A nanobody against the lactose-specific IIa component of the PTS system

A phenylalanine projecting from a helix was the most distinctive residue of this site, a helical surface that also carried aliphatic side chains, amides, histidines and several acids. The target was the lactose-specific IIa component of the sugar phosphotransferase system (PTS) from Bacillota, and the binder was a nanobody (VHH).

Target sequence: MTKEDVQMLAFQMISLAGNAMDCFYNSLLEKQQGNQQQSDELFEEGEKNLNECHQIQTNLIQEETRGGELPYSLIMTHAQDHFTNALNWKMMVKLLMNDKT

Starting nanobody: QVQLQESGGGLVQPGGSLRLSCAASGYTSIYRPMSWVRQAPGEGREWVSYIYQFLGDTYYADSVKGRFTIARDNVKNTLYLLMDSLKSDDTAVYYCARYRYFVRNPADLSPIDVWGQGTQVTVSS

Folding the sequences together gives this model.
């Protein structure tokens, strides 16, 4: 892969993960306002975006495992941080949406 | 769900200016790129301009570079297209569109998940 290819995948991962974080955050806000159906729809959208982001990461890991060359990109490091943050938001929102926890 | 509603179209003389607005209802994100796409009478859809607010990236079709400016106000949840030096060739229905995620080629419209209803721009002497 070229450095440009890695940077474009990083932009896509940031987009997907960032959108997932926003979805999970707003899902919690809708629940707190009593809008359970909208909350559920936002959470599902967040999961869809997060899963697509995860697929990109999985494909990159497979490329590296096959001995493919993955050029270093600071933007890709930033994309991994966004992915991790989105995972954490998903877990935190699931806990907070359970009134008994 | 997100709904997009364009406004600000109208009849204008060649050389004139217009500002299009696209109000989004529901949840939007600086991580989702947005575009203006136009459709002239009897023609297909033509990508005009694209913004990915998180990185501050803006892109323009060659036919509008230097004349059009795309901007996004995330507080008002509104996308703008400032059109200057309008020509008769700019006559079209202008659509606001949202992408599911960042794309390398904004002219590829397949990743668009939300379309507005369009606003007519007519440039005529």
């Amino acid at each position: 892969m070229t450095k440009e290819d890695v940077q474009m995948l990083a932009f896509q991962m940031i987009s997907l993960a960032g959108n997932a974080m926003d979805c999970f955050y707003n899902s919690l806000l809708e629940k707190q306002q009593g809008n359970q159906q909208q909350s559920d729809e936002l959470f599902e959208e967040g999961e869809k975006n997060l899963n697509e982001c995860h697929q990109i990461q999985t494909n990159l890991i497979q490329e590296e495992t096959r001995g493919g060359e993955l050029p270093y990109s600071l933007i890709m490091t930033h994309a991994q941080d966004h992915f991790t943050n989105a995972l954490n938001w998903k877990m935190m929102v699931k806990l907070l949406m359970n009134d008994k926890t | 769900q997100v709904q997009l509603q364009e406004s600000g179209g109208g009849l204008v003389q060649p050389g004139g200016s217009l500002r299009l607005s696209c109000a989004a209802s529901g949840y939007t994100s600086i991580y989702r790129p947005m575009s203006w796409v136009r459709q002239a009478p009897g023609e297909g859809r033509e990508w005009v301009s694209y913004i990915y607010q998180f990185l501050g990236d803006t892109y323009y079709a060659d036919s509008v570079k230097g004349r059009f400016t795309i901007a996004r106000d995330n507080v008002k949840n509104t996308l703008y297209l400032l059109m200057d030096s309008l020509k008769s060739d700019d006559t079209a229905v202008y659509y606001c569109a949202r992408y599911r995620y960042f794309v390398r080629n904004p002219a590829d419209l397949s990743p668009i998940d939300v379309w507005g209803q369009g606003t007519q721009v007519t440039v005529s002497s």

All structures and binding effects described here were computed, and none was measured. Residues are numbered sequentially along each chain, without an antibody numbering scheme, and all mutations were in the binder.

At the start, the nanobody's CDR1 loop lay along the target helix bearing S15, N19 and D22. CDR2 met the target's phenylalanine, F11, along with I14, H78 and H82, while CDR3 covered the stretch from E4 to L16 and reached across to E52.

Variant 1. Y31S in CDR1 was combined with F102T in CDR3. Y31 had rested on target I14, S15, G18 and H82, with a hydrogen bond to H82, and F102 had covered target M8 and F11. Both also made backbone hydrogen bonds to target S15. The pair was predicted to weaken binding and was dropped. No reliable pose emerged, so the loss of aromatic packing was only a plausible cause, and neither mutation could be singled out.

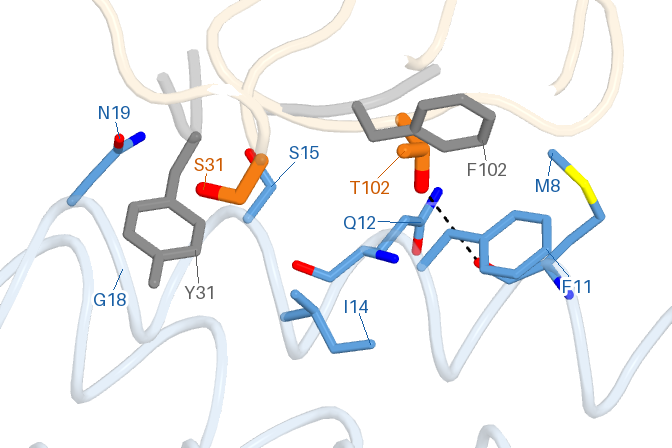
Y31S and F102T near target M8, F11, I14 and S15, with old side chains in gray, new ones in orange and target residues in blue. The close-ups each come from a single predicted structure, whose polar contacts are dashed; the discussion ignores those that don't recur across predictions.

Variant 2. R32S shortened a CDR1 arginine that had lain against target N19, hydrogen-bonded to it and formed a salt bridge with target E45. This variant came out behind the starting design in the prediction. The complex could not be modelled with confidence, but serine was probably too short to replace the arginine's contacts.

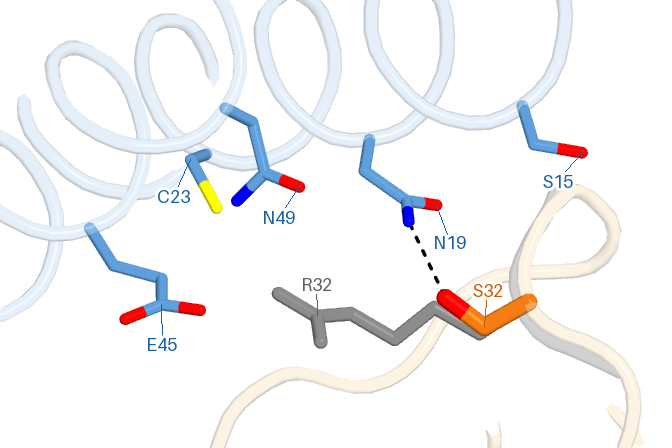
R32S beside target N19, E45 and N49.

Variant 3. R32T put a branched side chain in place of the same arginine, the partner of target N19 and E45. Predicted affinity fell, and the start remained the best design so far. The binder's placement was again uncertain. Threonine adds a methyl group to serine but little reach, which suggested that this position needed length.

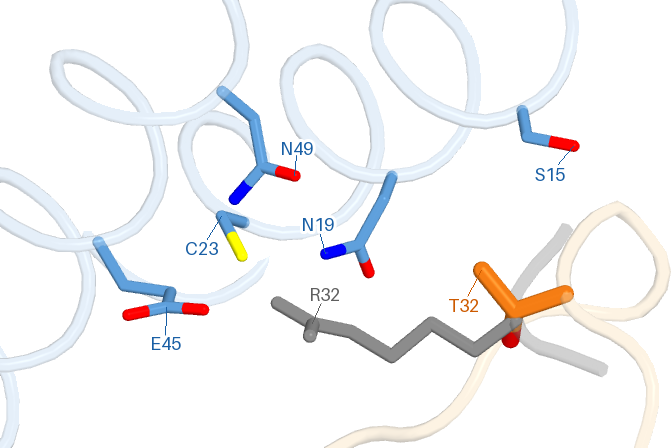
R32T beside target N19, E45 and N49.

Variant 4. Y52F and F54Y removed a hydroxyl from one CDR2 ring and added one to another. Binder Y52 had hydrogen-bonded to the backbone of target F11, and F54 had sat against target I14, H78 and H82. The modelled interface improved greatly, and both mutations were carried forward. F52 now leaned on target S15, while Y54 kept the old ring's contacts and gained a hydrogen bond to H78. A histidine is a natural partner for a tyrosine hydroxyl, and the plain ring at 52 may have settled more easily against the helix, but their shares of the gain could not be separated.

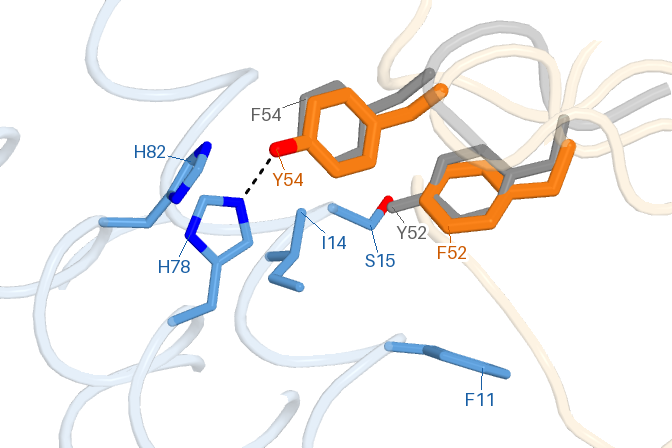
Y52F and F54Y with target F11, I14, S15, H78 and H82.

Variant 5. R32Q replaced the arginine, which in the best design so far touched target N19 and paired with target E45, with a neutral amide. Predicted affinity rose, and Q32 was kept. Glutamine stayed against N19 without the salt bridge, and binder R100 gained a hydrogen bond to target N49. Together with the serine and threonine results, this suggested that reaching N19 mattered more than carrying a positive charge.

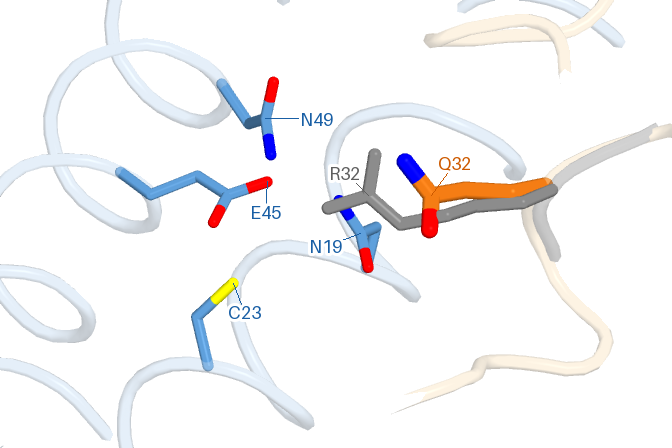
R32Q with target N19, C23, E45 and N49.

Variant 6. Y101F took the hydroxyl from a CDR3 tyrosine lying on target Q12 and L16. The prediction was essentially unchanged, and Y101 stayed. Phenylalanine touched the same residues, so the hydroxyl appeared to contribute little.

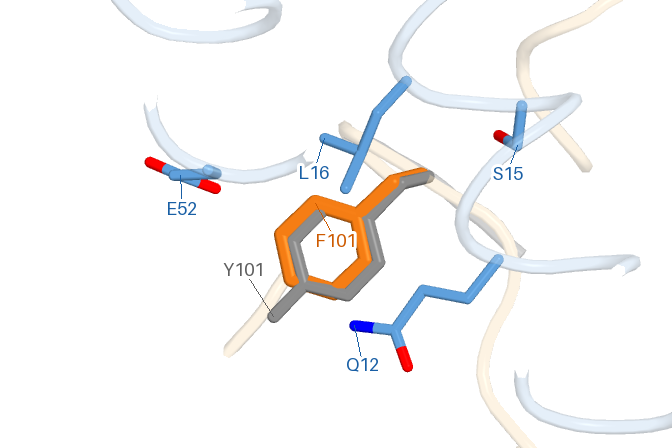
Y101F next to target Q12 and L16.

Variant 7. Y101E exchanged that ring on target Q12 and L16 for an acidic side chain. The variant came out about level with the best design so far and was not adopted. E101 hydrogen-bonded to Q12 and still touched L16, but brought its charge near target E52, so the new bond and the repulsion may have cancelled. Elsewhere, binder Y27 left target E30 and Q38 to hydrogen-bond with N19 and lie against D22.

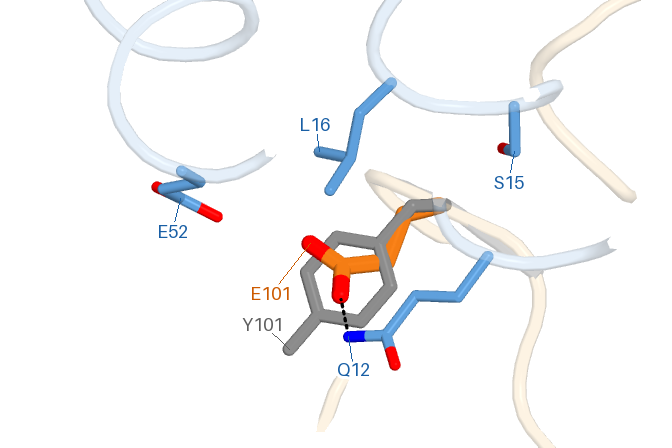
Y101E with target Q12, L16 and E52.

Variant 8. R104M removed the charge from a CDR3 residue that had formed salt bridges with target E4 and D5 and rested on M8. It was inferior by the score, and arginine was retained. Methionine preserved only the contact with M8, which implied that this acidic end of the helix favored a positive partner.

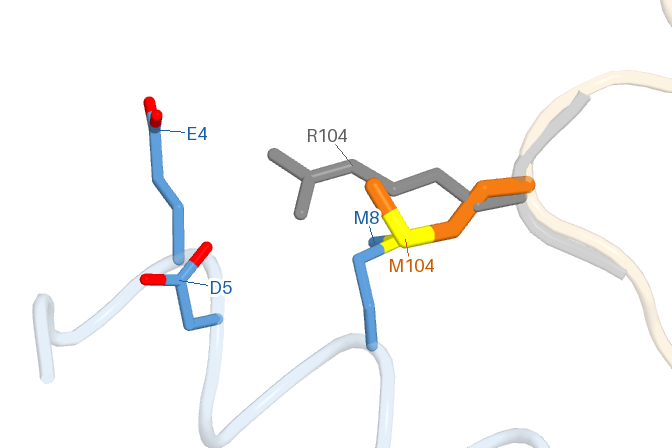
R104M facing target E4, D5 and M8.

Variant 9. D57I changed a CDR2 aspartate that had only grazed target F11. The mutation was predicted to strengthen binding and was carried forward. I57 packed against F11, probably giving the ring a more suitable neighbor than a carboxylate, which is costly to remove from water. Binder Y27 also moved from target E30 and Q38 toward N19 and D22. A similar shift had brought no net gain with Y101E, so the nonpolar contact seemed the likelier explanation.

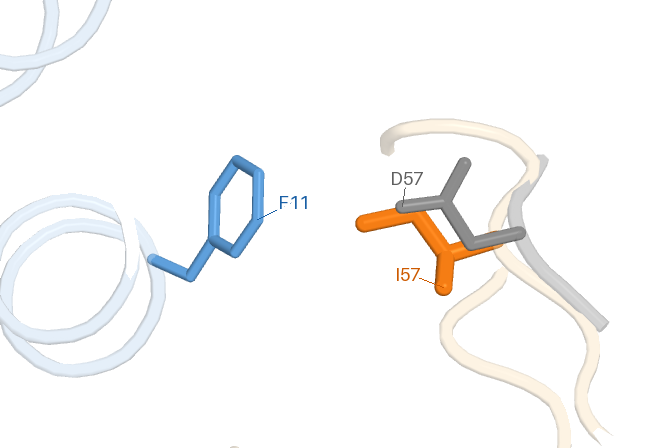
D57I beside target F11.

Variant 10. S29H in CDR1 was paired with Y101P in CDR3. S29 had touched and hydrogen-bonded to target D22, and Y101 had lain on target Q12 and L16. Predicted affinity fell sharply, and the pair was discarded. There was no trustworthy pose to inspect. Histidine may have crowded D22, or proline may have distorted the backbone at a position that had accepted other side chains, but the variant could not distinguish these possibilities.

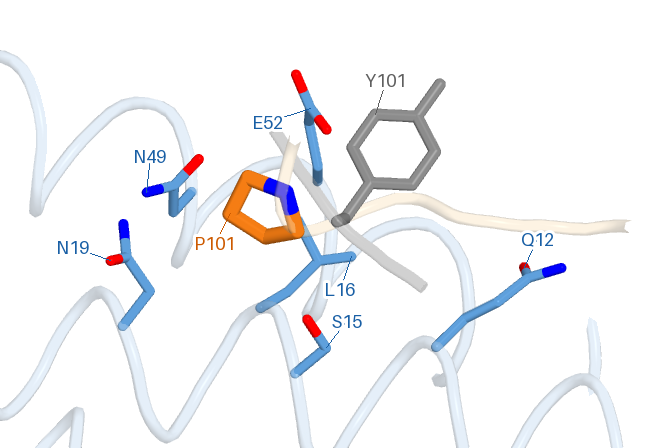
Y101P near target Q12, S15, L16 and E52.

Variant 11. Y27V in CDR1 and F52L in CDR2 each traded a ring for an aliphatic side chain. Y27 had spread over target D22, C23, N26 and L42, hydrogen-bonding to the N19 side chain and the backbones of N19 and C23. F52 had leaned on target S15. The modelled interface deteriorated severely, and neither mutation was kept. V27 reached only N26 and L52 made no lasting contact, although binder L55 now touched target I14. Both replacements seemed too small for their places, and either could have caused most of the loss.

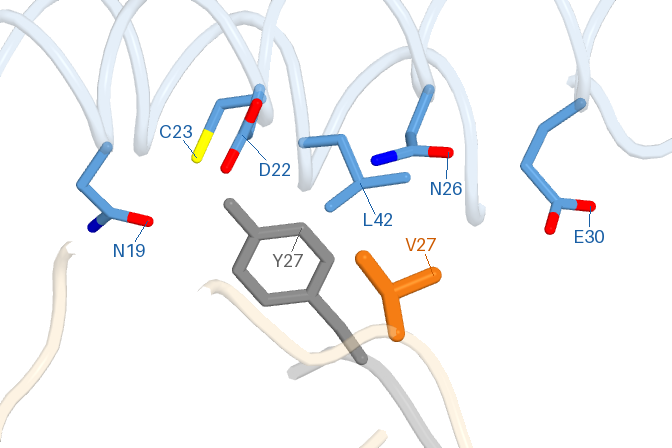
Y27V with target N19, D22, C23, N26 and L42.

Variant 12. S29T added a methyl group to the serine that touched and hydrogen-bonded to target D22. Predicted binding hardly changed, so S29 remained. Threonine held on to D22 in the same way and also met target N19. The shared hydroxyl was probably the useful feature, with the extra packing adding little.

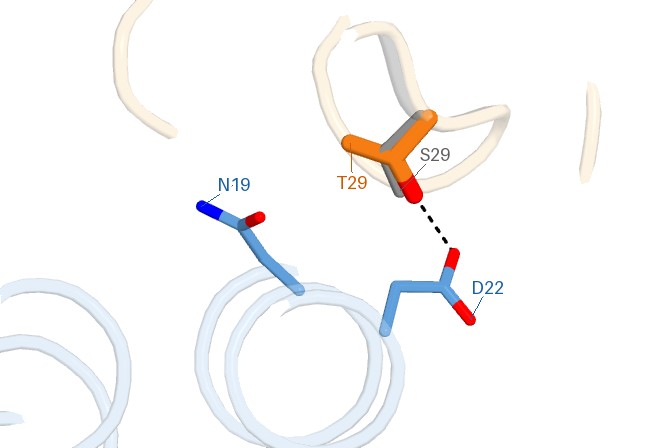
S29T beside target N19 and D22.

Variant 13. Y27F was combined with L55F in CDR2. Y27 had hydrogen-bonded to target N19 and the nearby backbone while covering D22, C23, N26 and L42, and L55 had rested on target F11. The variant came out behind in the prediction and was set aside. F27 kept the packing but lost the hydrogen bonds, while F55 touched both F11 and I14. The missing hydroxyl was a reasonable explanation, though a cost from the larger residue at 55 could not be excluded.

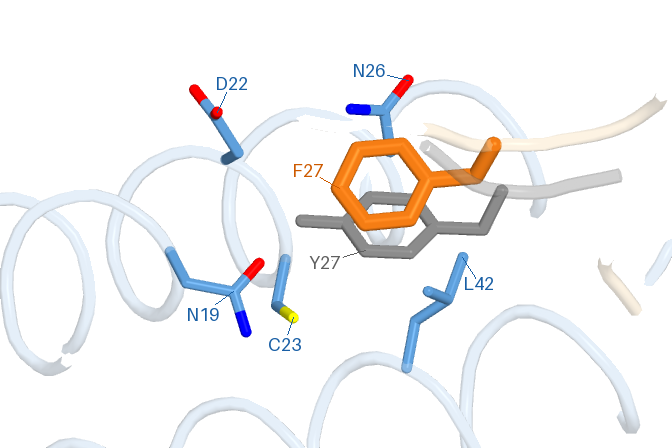
Y27F with target N19, D22, C23, N26 and L42.

Variant 14. Y31S was made alone. In the best design so far, Y31 contacted target I14, S15, G18, N19, D22 and H82, hydrogen-bonding to H82 and, through its backbone, to S15. The mutation was predicted to weaken binding greatly, and tyrosine stayed. S31 kept the backbone bond and still touched S15, G18 and N19, but lost I14, D22 and H82. Binder Y27 also lost its bond to the N19 backbone. Because glycine has no side chain, G18 probably left a hollow on the helix that a ring could fill and serine could not.

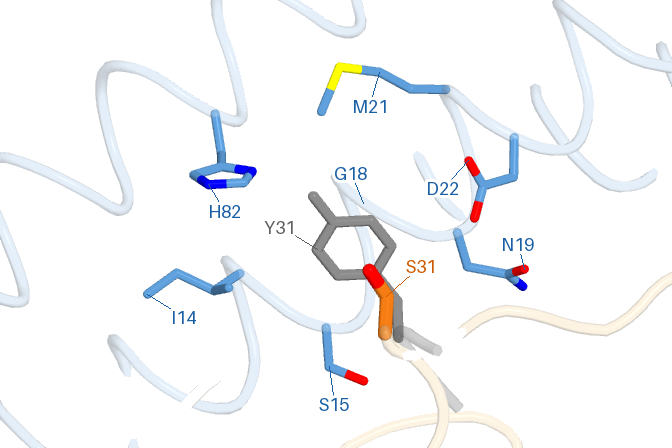
Y31S among target I14, S15, G18, N19, D22 and H82.

Variant 15. Q32R returned arginine to the position where glutamine lay against target N19. It was inferior by the score, so Q32 was retained. R32 touched N19 and regained both its hydrogen bond there and the salt bridge with target E45, yet binder Y27 lost its hydrogen bonds to N19 and the backbone of target C23. Arginine may have competed with Y27 around N19, although glutamine had also been favored before Y27 moved there.

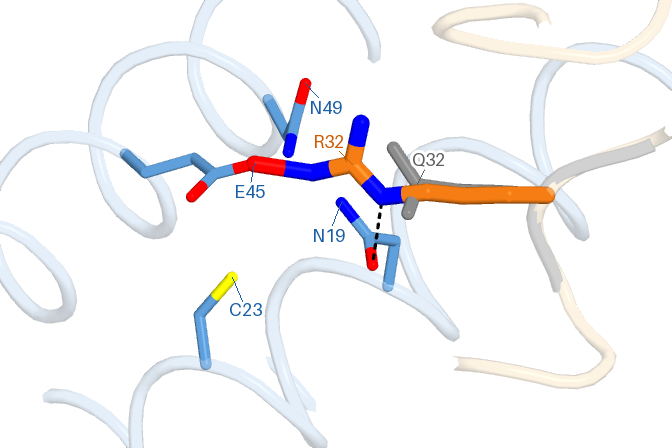
Q32R with target N19, C23, E45 and N49.

Variant 16. I30N placed a polar amide at a CDR1 position that had only brushed target D22. Predicted affinity held about steady, and I30 was left in place. Asparagine made similarly marginal contact, suggesting that this side chain had little part in the interface.

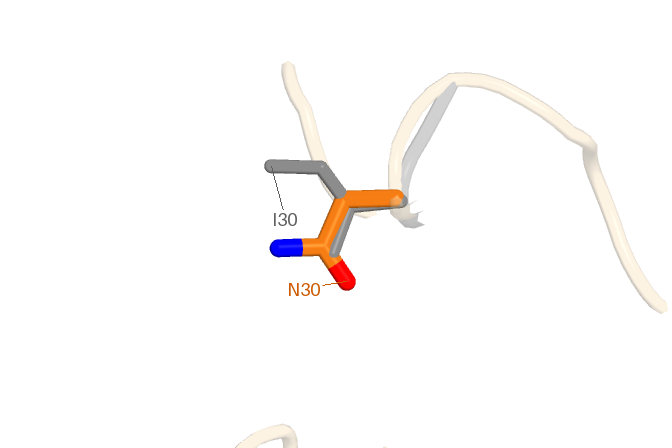
I30N, with no target residue close enough to be drawn.

The best design overall was variant 9, which carried R32Q, Y52F, F54Y and D57I. It came out far ahead of the start in the prediction, and its interface was modelled with confidence.

Final nanobody: QVQLQESGGGLVQPGGSLRLSCAASGYTSIYQPMSWVRQAPGEGREWVSYIFQYLGITYYADSVKGRFTIARDNVKNTLYLLMDSLKSDDTAVYYCARYRYFVRNPADLSPIDVWGQGTQVTVSS

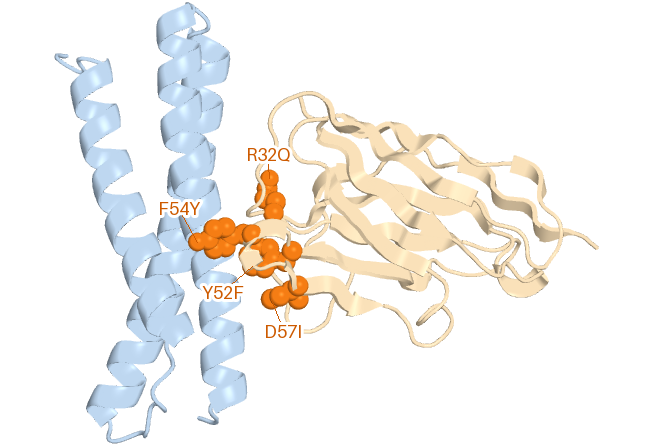
The whole final complex, with the target in pale blue, the binder in pale orange and the side chains that differ from the start as orange spheres.

The predictions favored a binder that laid aromatic rings along the target's helices and gave their hydroxyls polar partners. The clearest case was binder Y31, lying over target G18 and bonded to H82. Y27 near target N19 and C23, F52 on target S15 and Y54 at target H78 and H82 fitted the preference for rings, though they were tested only in paired mutations. Around target F11, the favored design placed the nonpolar side chains of L55, I57 and F102.

Among the polar positions, the predictions favored glutamine at binder position 32 against target N19 and arginine at 104 beside target E4 and D5. Serine and threonine served about equally at 29, opposite target D22, and binder R100 paired with target E52 but was never varied. Binder positions 30 and 101 tolerated changes in polarity. The changes to avoid were shrinking Y31, putting a short side chain or arginine at 32, and removing the charge at 104. Smaller aliphatic residues at 27 and 52, phenylalanine at 27 and 55, histidine at 29, proline at 101 and threonine at 102 also deserved caution, although each was disfavored only as part of a pair.